Scientist: The target is an acyltransferase from Micrococcales, possibly one domain of it: MEHRAPVFQNEGTIHFGDRAEFSGAEARSFIRAIGGAVIEVGNRSYMNSGVTLTAVERIVIGDDVKLGSFVAISDYGSHELFAGSGIVRAPVVIGNNVWIGRGSFVMPGVTIGDNSVIGAGSVVTKDIPANSVAFGSPARVTKTLPETSAPRR

The starting nanobody, numbered sequentially along the chain, is: DVQLQESGGGSVQAGGSLTLSCTASGLTPDSHRMGWYRQAPGKERELIATISSIGYPYYKDSVQGRFIITRDNTGDNTKSTVTLQMNRLKPEDTAVYYCNTFDHSSRTRTWGQGTRVTVSS

In silico complex, binder last:
């Protein structure tokens, strides 16, 4: 039984850049583009075991990104917060050279700026500026990184 | 409670340009994505362009390269103006354009009343 390969459900577009890599050592990842949605993952980006990417609009992940095991990224919520408020949907953008630690959750609409690091087990509910370390549930920026940590191509 | 004020729009010949503007107040800092959806007659509302609170834009493929969204935050990021510059307009861009905010920390969405854009051939 093969449990290491990712499960792809593509009703839209799923695109991976050159040398994107996956691991299924602990659990299979699930990558789902529903209803014409778009998932883009940049060059040399790595997804560890049990990663879940589920899009109903768009998830964009840049180059040289590392997603730890069991990271979950979704651009929608499953139900209304208020009667008549509508189901939550908003694009998620992960910049270049971002590391997202094991078990973290990225909420709909969040942007994580280039070169930032998200600590393990974090719940990211707000935008994280570039060159930042954020941690917690909800995640908070705790440190600023030097801009020289990730040269541009 | 988020308040939106939209401006811009109107009629233009194909190939022309228009600018839409939307000013939001009452924003929670660092948690609002802003942008535009549009709805042509007989069609569903579709996402056209958004921009995050930290300035990262997204564009629907059909408008990529023609539309430019920009954002200016003020009031310690509780007030924001977004601008959509629409260039090389085509008749299929004819629609009502709705400014929209999404607060991704409270997971709530606010819509503008809409701005009509008409592109004649």
């Amino acid at each position: 039984m093969e449990h290491r390969a990712p499960v792809f459900q593509n009703e839209g577009t799923i695109h991976f850049g050159d040398r994107a890599e996956f691991s299924g050592a602990e659990a299979r990842s699930f990558i789902r583009a529903i209803g014409g949605a778009v998932i883009e993952v940049g060059n040399r980006s790595y997804m560890n075991s049990g990663v879940t990417l589920t899009a109903v609009e768009r998830i964009v992940i840049g180059d040289d990104v590392k997603l730890g095991s069991f990271v979950a990224i979704s651009d929608y919520g499953s139900h209304e917060l208020f009667a008549g408020s509508g189901i939550v949907r908003a694009p998620v953008v992960i910049g270049n050279n971002v590391w997202i630690g094991r078990g973290s959750f990225v909420m709909p609409g969040v942007t994580i700026g280039d070169n930032s690091v998200i600590g393990a087990g974090s719940v990211v509910t707000k935008d994280i500026p570039a060159n930042s370390v954020a941690f917690g549930s909800p995640a908070r920026v705790t440190k600023t990184l030097p801009e020289t940590s990730a040269p541009r191509r | 409670d988020v308040q939106l004020q939209e401006s811009g729009g109107g009629s233009v010949q194909a190939g022309g340009s228009l600018t839409l503007s939307c000013t939001a107040s009452g924003l929670t800092p660092d948690s609002h994505r802003m942008g535009w959806y549009r709805q042509a007659p007989g069609k569903e509302r579709e996402l056209i362009a958004t921009i995050s609170s930290i300035g990262y834009p997204y564009y629907k493929d059909s408008v990529q390269g023609r539309f430019i969204i920009t954002r200016d935050n003020t009031g310690d990021n509780t007030k924001s103006t977004v601008t959509l510059q629409m260039n090389r307009l085509k008749p299929e861009d004819t629609a009502v354009y709705y400014c929209n905010t999404f607060d991704h920390s409270s997971r709530t969405r606010t819509w503008g009343q809409g701005t009509r854009v008409t592109v004649s051939s």

Colleague: The structures and effects on binding here all come from computation, and nothing has been measured.

Scientist: What does Tyr58Trp do in the nanobody's CDR2?

Colleague: It is predicted to bind worse. The tyrosine lies against the target's Arg58 and hydrogen-bonds to it. Tryptophan is bulkier and lacks the hydroxyl, which may matter, but the mutant's placement is too uncertain to read new contacts. Tyr58 stays.

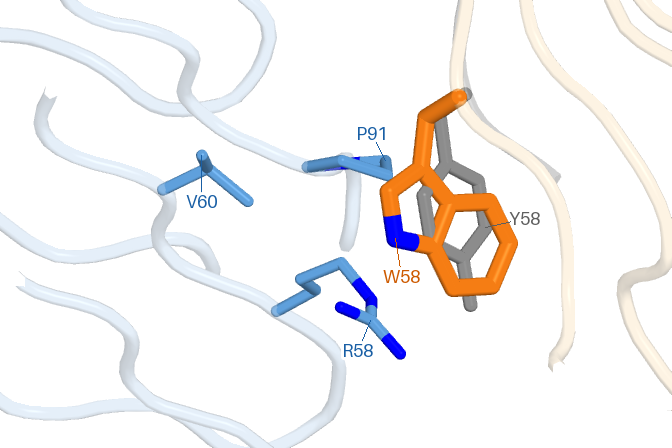
Tyr58Trp, overlaid on the starting pose near target Arg58, Val60 and Pro91, with the old side chain gray, the new one orange and target residues blue. In every panel, a dashed line is a polar contact in that particular model; the text goes by what most predictions agree on, which may be fewer bonds.

Scientist: And His104Leu, in CDR3?

Colleague: Predicted binding is stronger, so this becomes the working design. Histidine touches the target's Gly109, Val110, Lys126 and Asp127, and hydrogen-bonds to Asp127 and the Thr125 backbone. Leucine keeps only the Gly109 contact, and a few contacts elsewhere go too. However, the binder's Arg107 gains hydrogen bonds to the backbone of target Pro108 and Thr125. A nonpolar neighbor may let that arginine settle better.

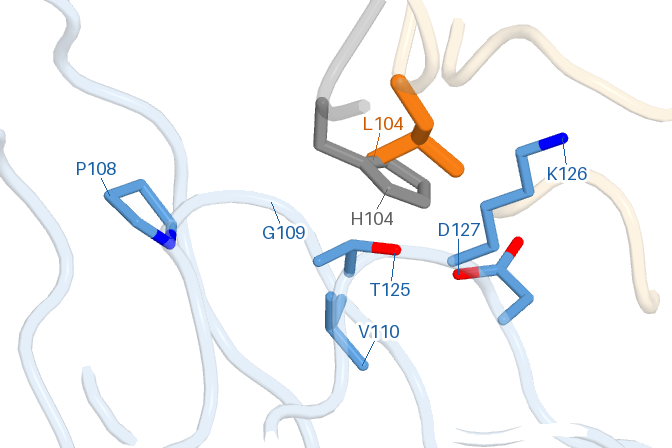
His104Leu beside target Pro108, Gly109, Val110 and Thr125 to Asp127.

Scientist: How does Phe102Tyr fare in the same loop?

Colleague: Predicted binding is about the same. Phenylalanine rests on the target's Val88, Ala90 and Gly109. Tyrosine keeps only Ala90, while the binder's Ile54 picks up target Asp127. Either ring seems acceptable, but the hydroxyl finds no partner, and Phe102 remains.

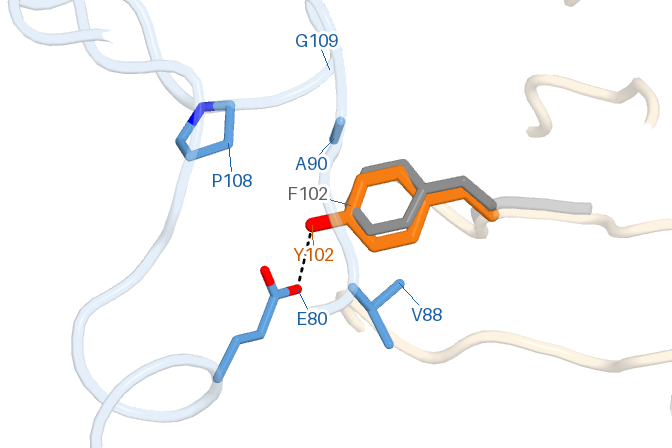
Phe102Tyr with target Glu80, Val88, Ala90, Pro108 and Gly109.

Scientist: What about Arg107Asp, also in CDR3?

Colleague: That is predicted to destabilize the complex severely. Arginine lies along the target's Val88 and Met107 and hydrogen-bonds to the backbone of Pro108 and Thr125. Aspartate is short and cannot donate to backbone carbonyls, so it probably fills neither role, though the mutant has no reliable position on the target. Arg107 is kept.

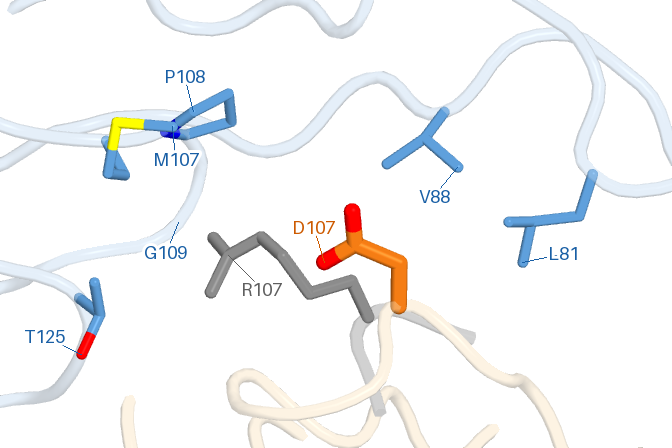
Arg107Asp among target Leu81, Val88, Met107, Pro108, Gly109 and Thr125.

Scientist: What happens with Ser53Asp in CDR2?

Colleague: The mutant is predicted to bind far more weakly. Serine holds the target's Asp127 through both its backbone and its hydroxyl. The new geometry is uncertain, but replacing a hydrogen-bond donor with a negative charge beside another carboxylate plausibly causes repulsion. The serine stays.

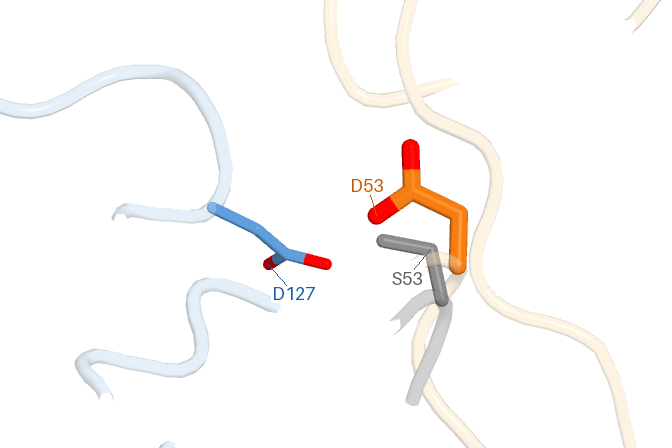
Ser53Asp next to target Asp127.

Scientist: Back in CDR3, what does Leu104Asp give?

Colleague: Much weaker predicted binding, so leucine is retained. It sits against the target's Gly109, whereas the aspartate mutant cannot be placed with confidence. A carboxylate here would probably be costly to strip of water, and it would lie near the target's negative Asp127.

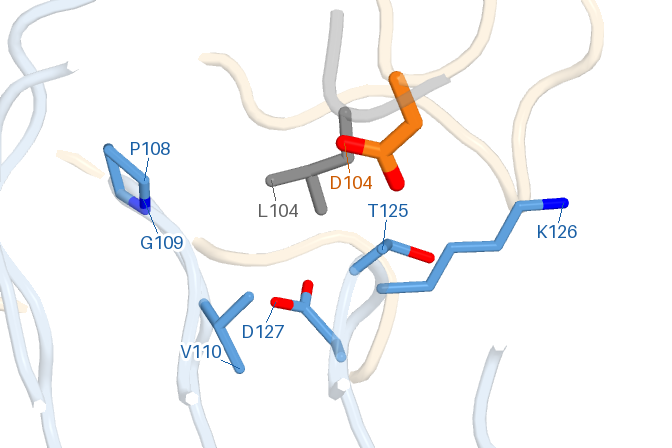
Leu104Asp beside target Pro108, Gly109, Val110 and Thr125 to Asp127.

Scientist: And Ser105Asp, one residue along?

Colleague: This change is expected to help, and it joins the working design. Serine only grazes the target's Lys126, while aspartate forms a salt bridge with it. That pairing probably explains the gain: unlike position 104, this site appears to present a positive partner.

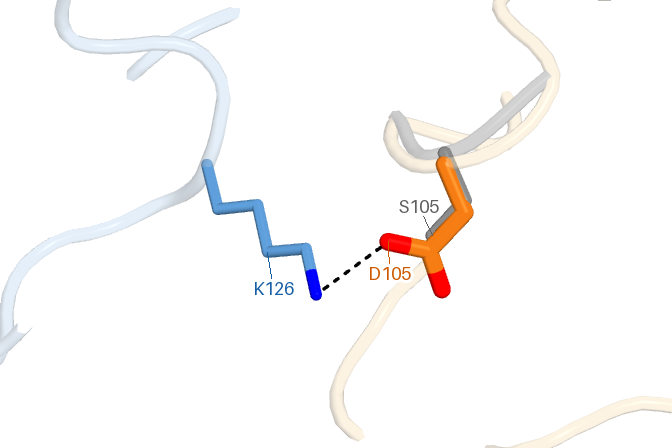
Ser105Asp next to target Lys126.

Scientist: How does Tyr58Arg do in CDR2?

Colleague: It is expected to hurt. In the working design, tyrosine contacts the target's Arg58 and Val60. The new arginine touches Val60 and Val93 but leaves the target's arginine, perhaps through like-charge repulsion, and the binder's framework Leu47 loses target Pro91. Tyrosine stays, having outdone both tryptophan and arginine.

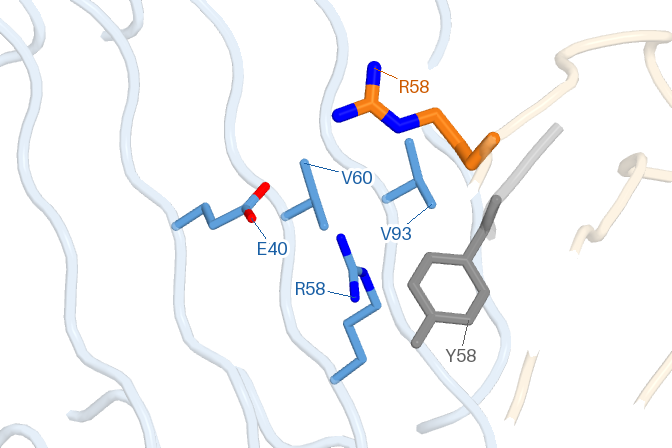
Tyr58Arg with target Glu40, Arg58, Val60 and Val93.

Scientist: What of Ile54Leu, in that same loop?

Colleague: Predicted binding is weaker, so it is not carried forward. Isoleucine rests on the target's Thr111 and Pro129, while leucine shifts to Asp127, Ile128 and Pro129. The binder's Phe102 gains target Pro108, but its Tyr56 loses a hydrogen bond to the target's Asp114 backbone. Leucine branches farther from the main chain, and that shape may fit less well.

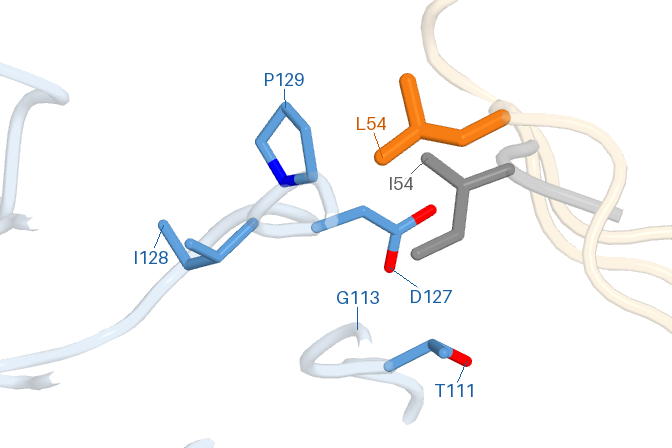
Ile54Leu among target Thr111, Gly113, Asp127, Ile128 and Pro129.

Scientist: And Ile54Thr?

Colleague: That mutant is predicted to bind far more tightly and becomes the working design. Threonine keeps Pro129 and gives up Thr111. Elsewhere, binder Arg33 gains contact with target Gly109, binder Tyr58 reaches target Val93, and binder Arg109 forms a salt bridge with target Glu57. Threonine branches like isoleucine but is smaller, which may let the whole nanobody seat better. The Tyr56 bond to the Asp114 backbone disappears here too, so that loss alone is unlikely to explain leucine's result.

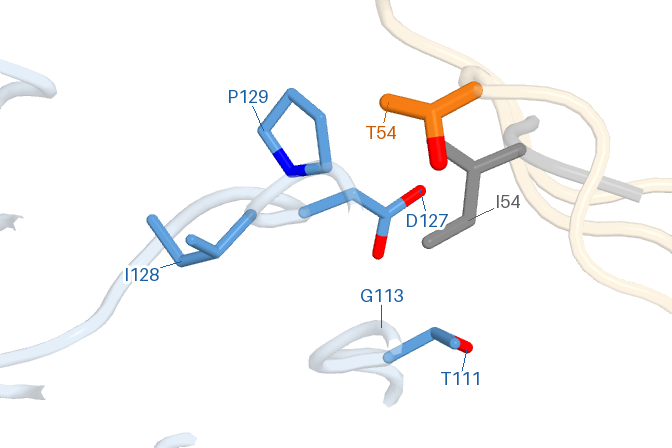
Ile54Thr among target Thr111, Gly113, Asp127, Ile128 and Pro129.

Scientist: What does Tyr56Asn do, nearby in CDR2?

Colleague: It is predicted to bind much worse. Tyrosine covers the target's Val93, Thr111, Gly113 and Asp114 and hydrogen-bonds to Asp114. Asparagine merely brushes Thr111, Gly113 and the stretch from Ile128 to Ala130. The binder's Ser52 gains target Asp127, but that apparently cannot replace the ring's breadth and reach. Tyr56 is kept.

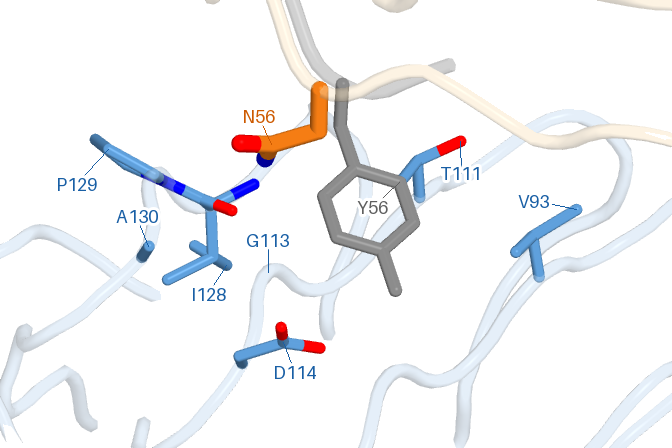
Tyr56Asn with target Val93, Thr111, Gly113, Asp114 and Ile128 to Ala130.

Scientist: How about Ser53Gly?

Colleague: Predicted binding is far weaker, and serine stays. Glycine preserves the backbone hydrogen bond to target Asp127 but has no side chain for the other. Binder Thr54 also loses target Pro129, and binder Arg109 loses its salt bridge, despite some new CDR3 packing. Together with the aspartate result, this suggests the hydroxyl matters, though glycine may also loosen the loop.

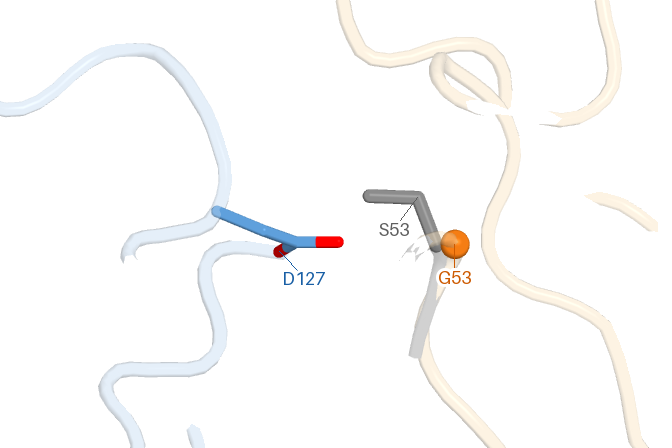
Ser53Gly next to target Asp127.

Scientist: What is the effect of Arg109Asn in CDR3?

Colleague: It is predicted to stabilize the complex and enters the working design. Arginine makes the salt bridge with target Glu57 and a hydrogen bond to the target's Arg89 backbone. Asparagine keeps only the hydrogen bond. The contacts don't explain the gain, but the salt bridge appears dispensable.

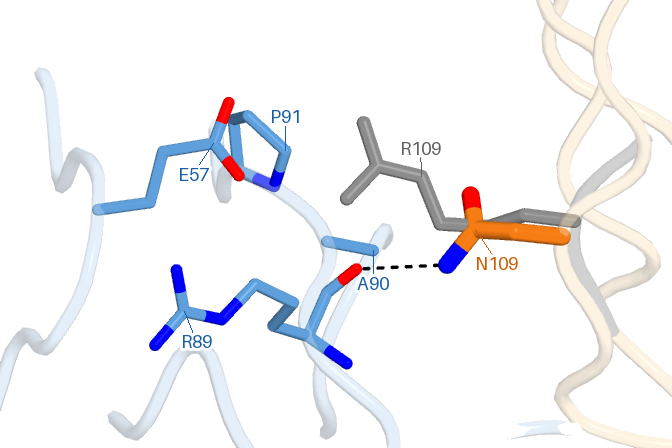
Arg109Asn with target Glu57, Arg89, Ala90 and Pro91.

Scientist: And Phe102Lys, in the same loop?

Colleague: This is expected to hurt badly, so phenylalanine remains. Its ring now covers the target's Val88, Ala90, Pro108 and Gly109. No dependable arrangement emerges for the lysine mutant. Since tyrosine is tolerated, this largely nonpolar patch probably favors a ring over a flexible, charged chain.

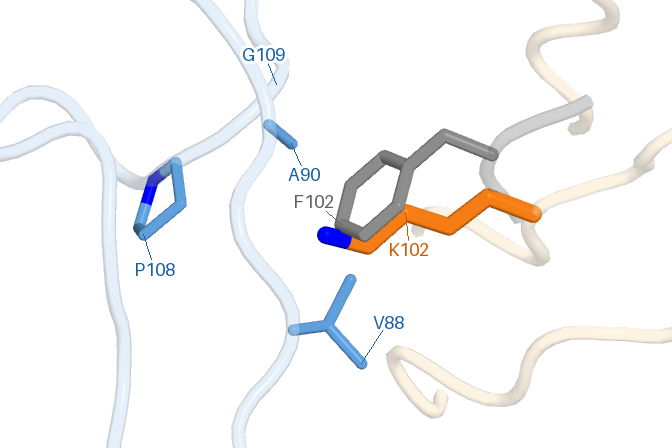
Phe102Lys with target Val88, Ala90, Pro108 and Gly109.

Scientist: What does Ser52Thr do in CDR2?

Colleague: It is predicted to destabilize the complex greatly and is set aside. Serine touches target Thr111, and threonine touches both Thr111 and Asp127. But the binder's Ser53 loses both hydrogen bonds to Asp127, and its Arg33 loses packing against target Pro91. The extra methyl group seems to crowd its neighbors out of place.

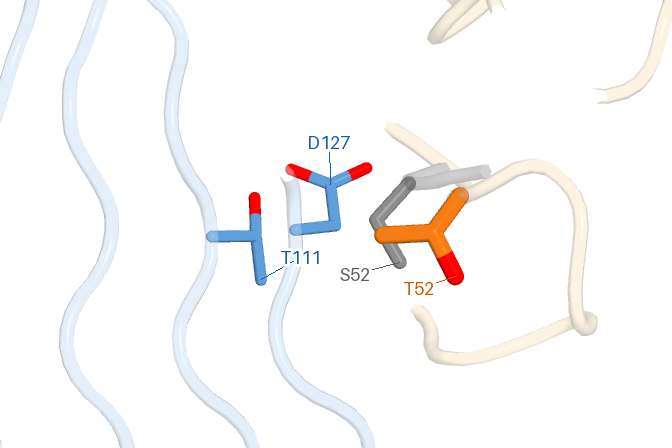
Ser52Thr beside target Thr111 and Asp127.

Scientist: And Ser52Asn?

Colleague: The mutant is predicted to bind more weakly, though the drop is smaller than with threonine. Asparagine keeps target Thr111 and adds packing and a hydrogen bond with Asp127. Yet binder Ser53 again loses both its bonds, and binder Thr54 leaves target Pro129. The new bond may partly compensate, but both larger residues appear to disturb the same grip. Ser52 stays.

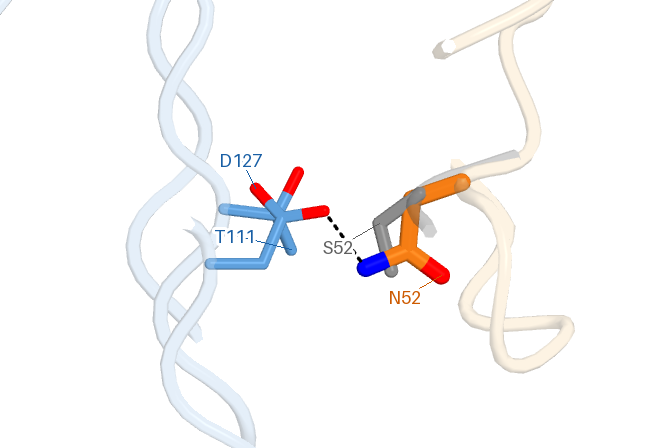
Ser52Asn beside target Thr111 and Asp127.

Scientist: Which design comes out best overall?

Colleague: The one carrying Ile54Thr, His104Leu, Ser105Asp and Arg109Asn. It is predicted to bind far better than the start, with a confidently modelled interface: DVQLQESGGGSVQAGGSLTLSCTASGLTPDSHRMGWYRQAPGKERELIATISSTGYPYYKDSVQGRFIITRDNTGDNTKSTVTLQMNRLKPEDTAVYYCNTFDLDSRTNTWGQGTRVTVSS

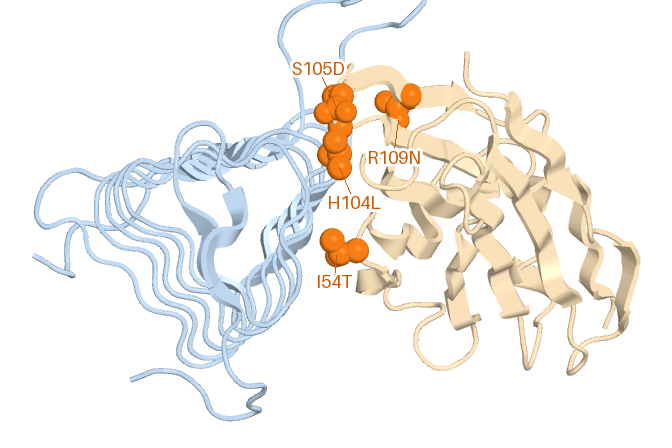
The final complex, with the target pale blue, the nanobody pale orange and the side chains that differ from the start as orange spheres.

Scientist: So what does this target want from a binder?

Colleague: In CDR2, the predictions favor serine at 53 to hold target Asp127, flanked by a small serine at 52 and a compact threonine at 54. They favor tyrosines at 56 and 58, reaching the target's Asp114 and Arg58 while covering Val93.

In CDR3, they favor an aromatic ring at 102 over the target's Val88 and Ala90, leucine at 104, and aspartate at 105 facing target Lys126. Arginine at 107 and asparagine at 109 bond to the target's backbone. The binder's Arg33, Tyr37 and Leu47 also contact the target, at Pro91 or Glu57, but no mutant tests them.

The predictions argue against aspartate at 53, 104 or 107, positive charge at 58 or 102, extra bulk at 52, leucine at 54, tryptophan at 58, and trimming the side chains at 53 or 56. An added contact does not seem worth having when it displaces a neighbor's hydrogen bonds to Asp127.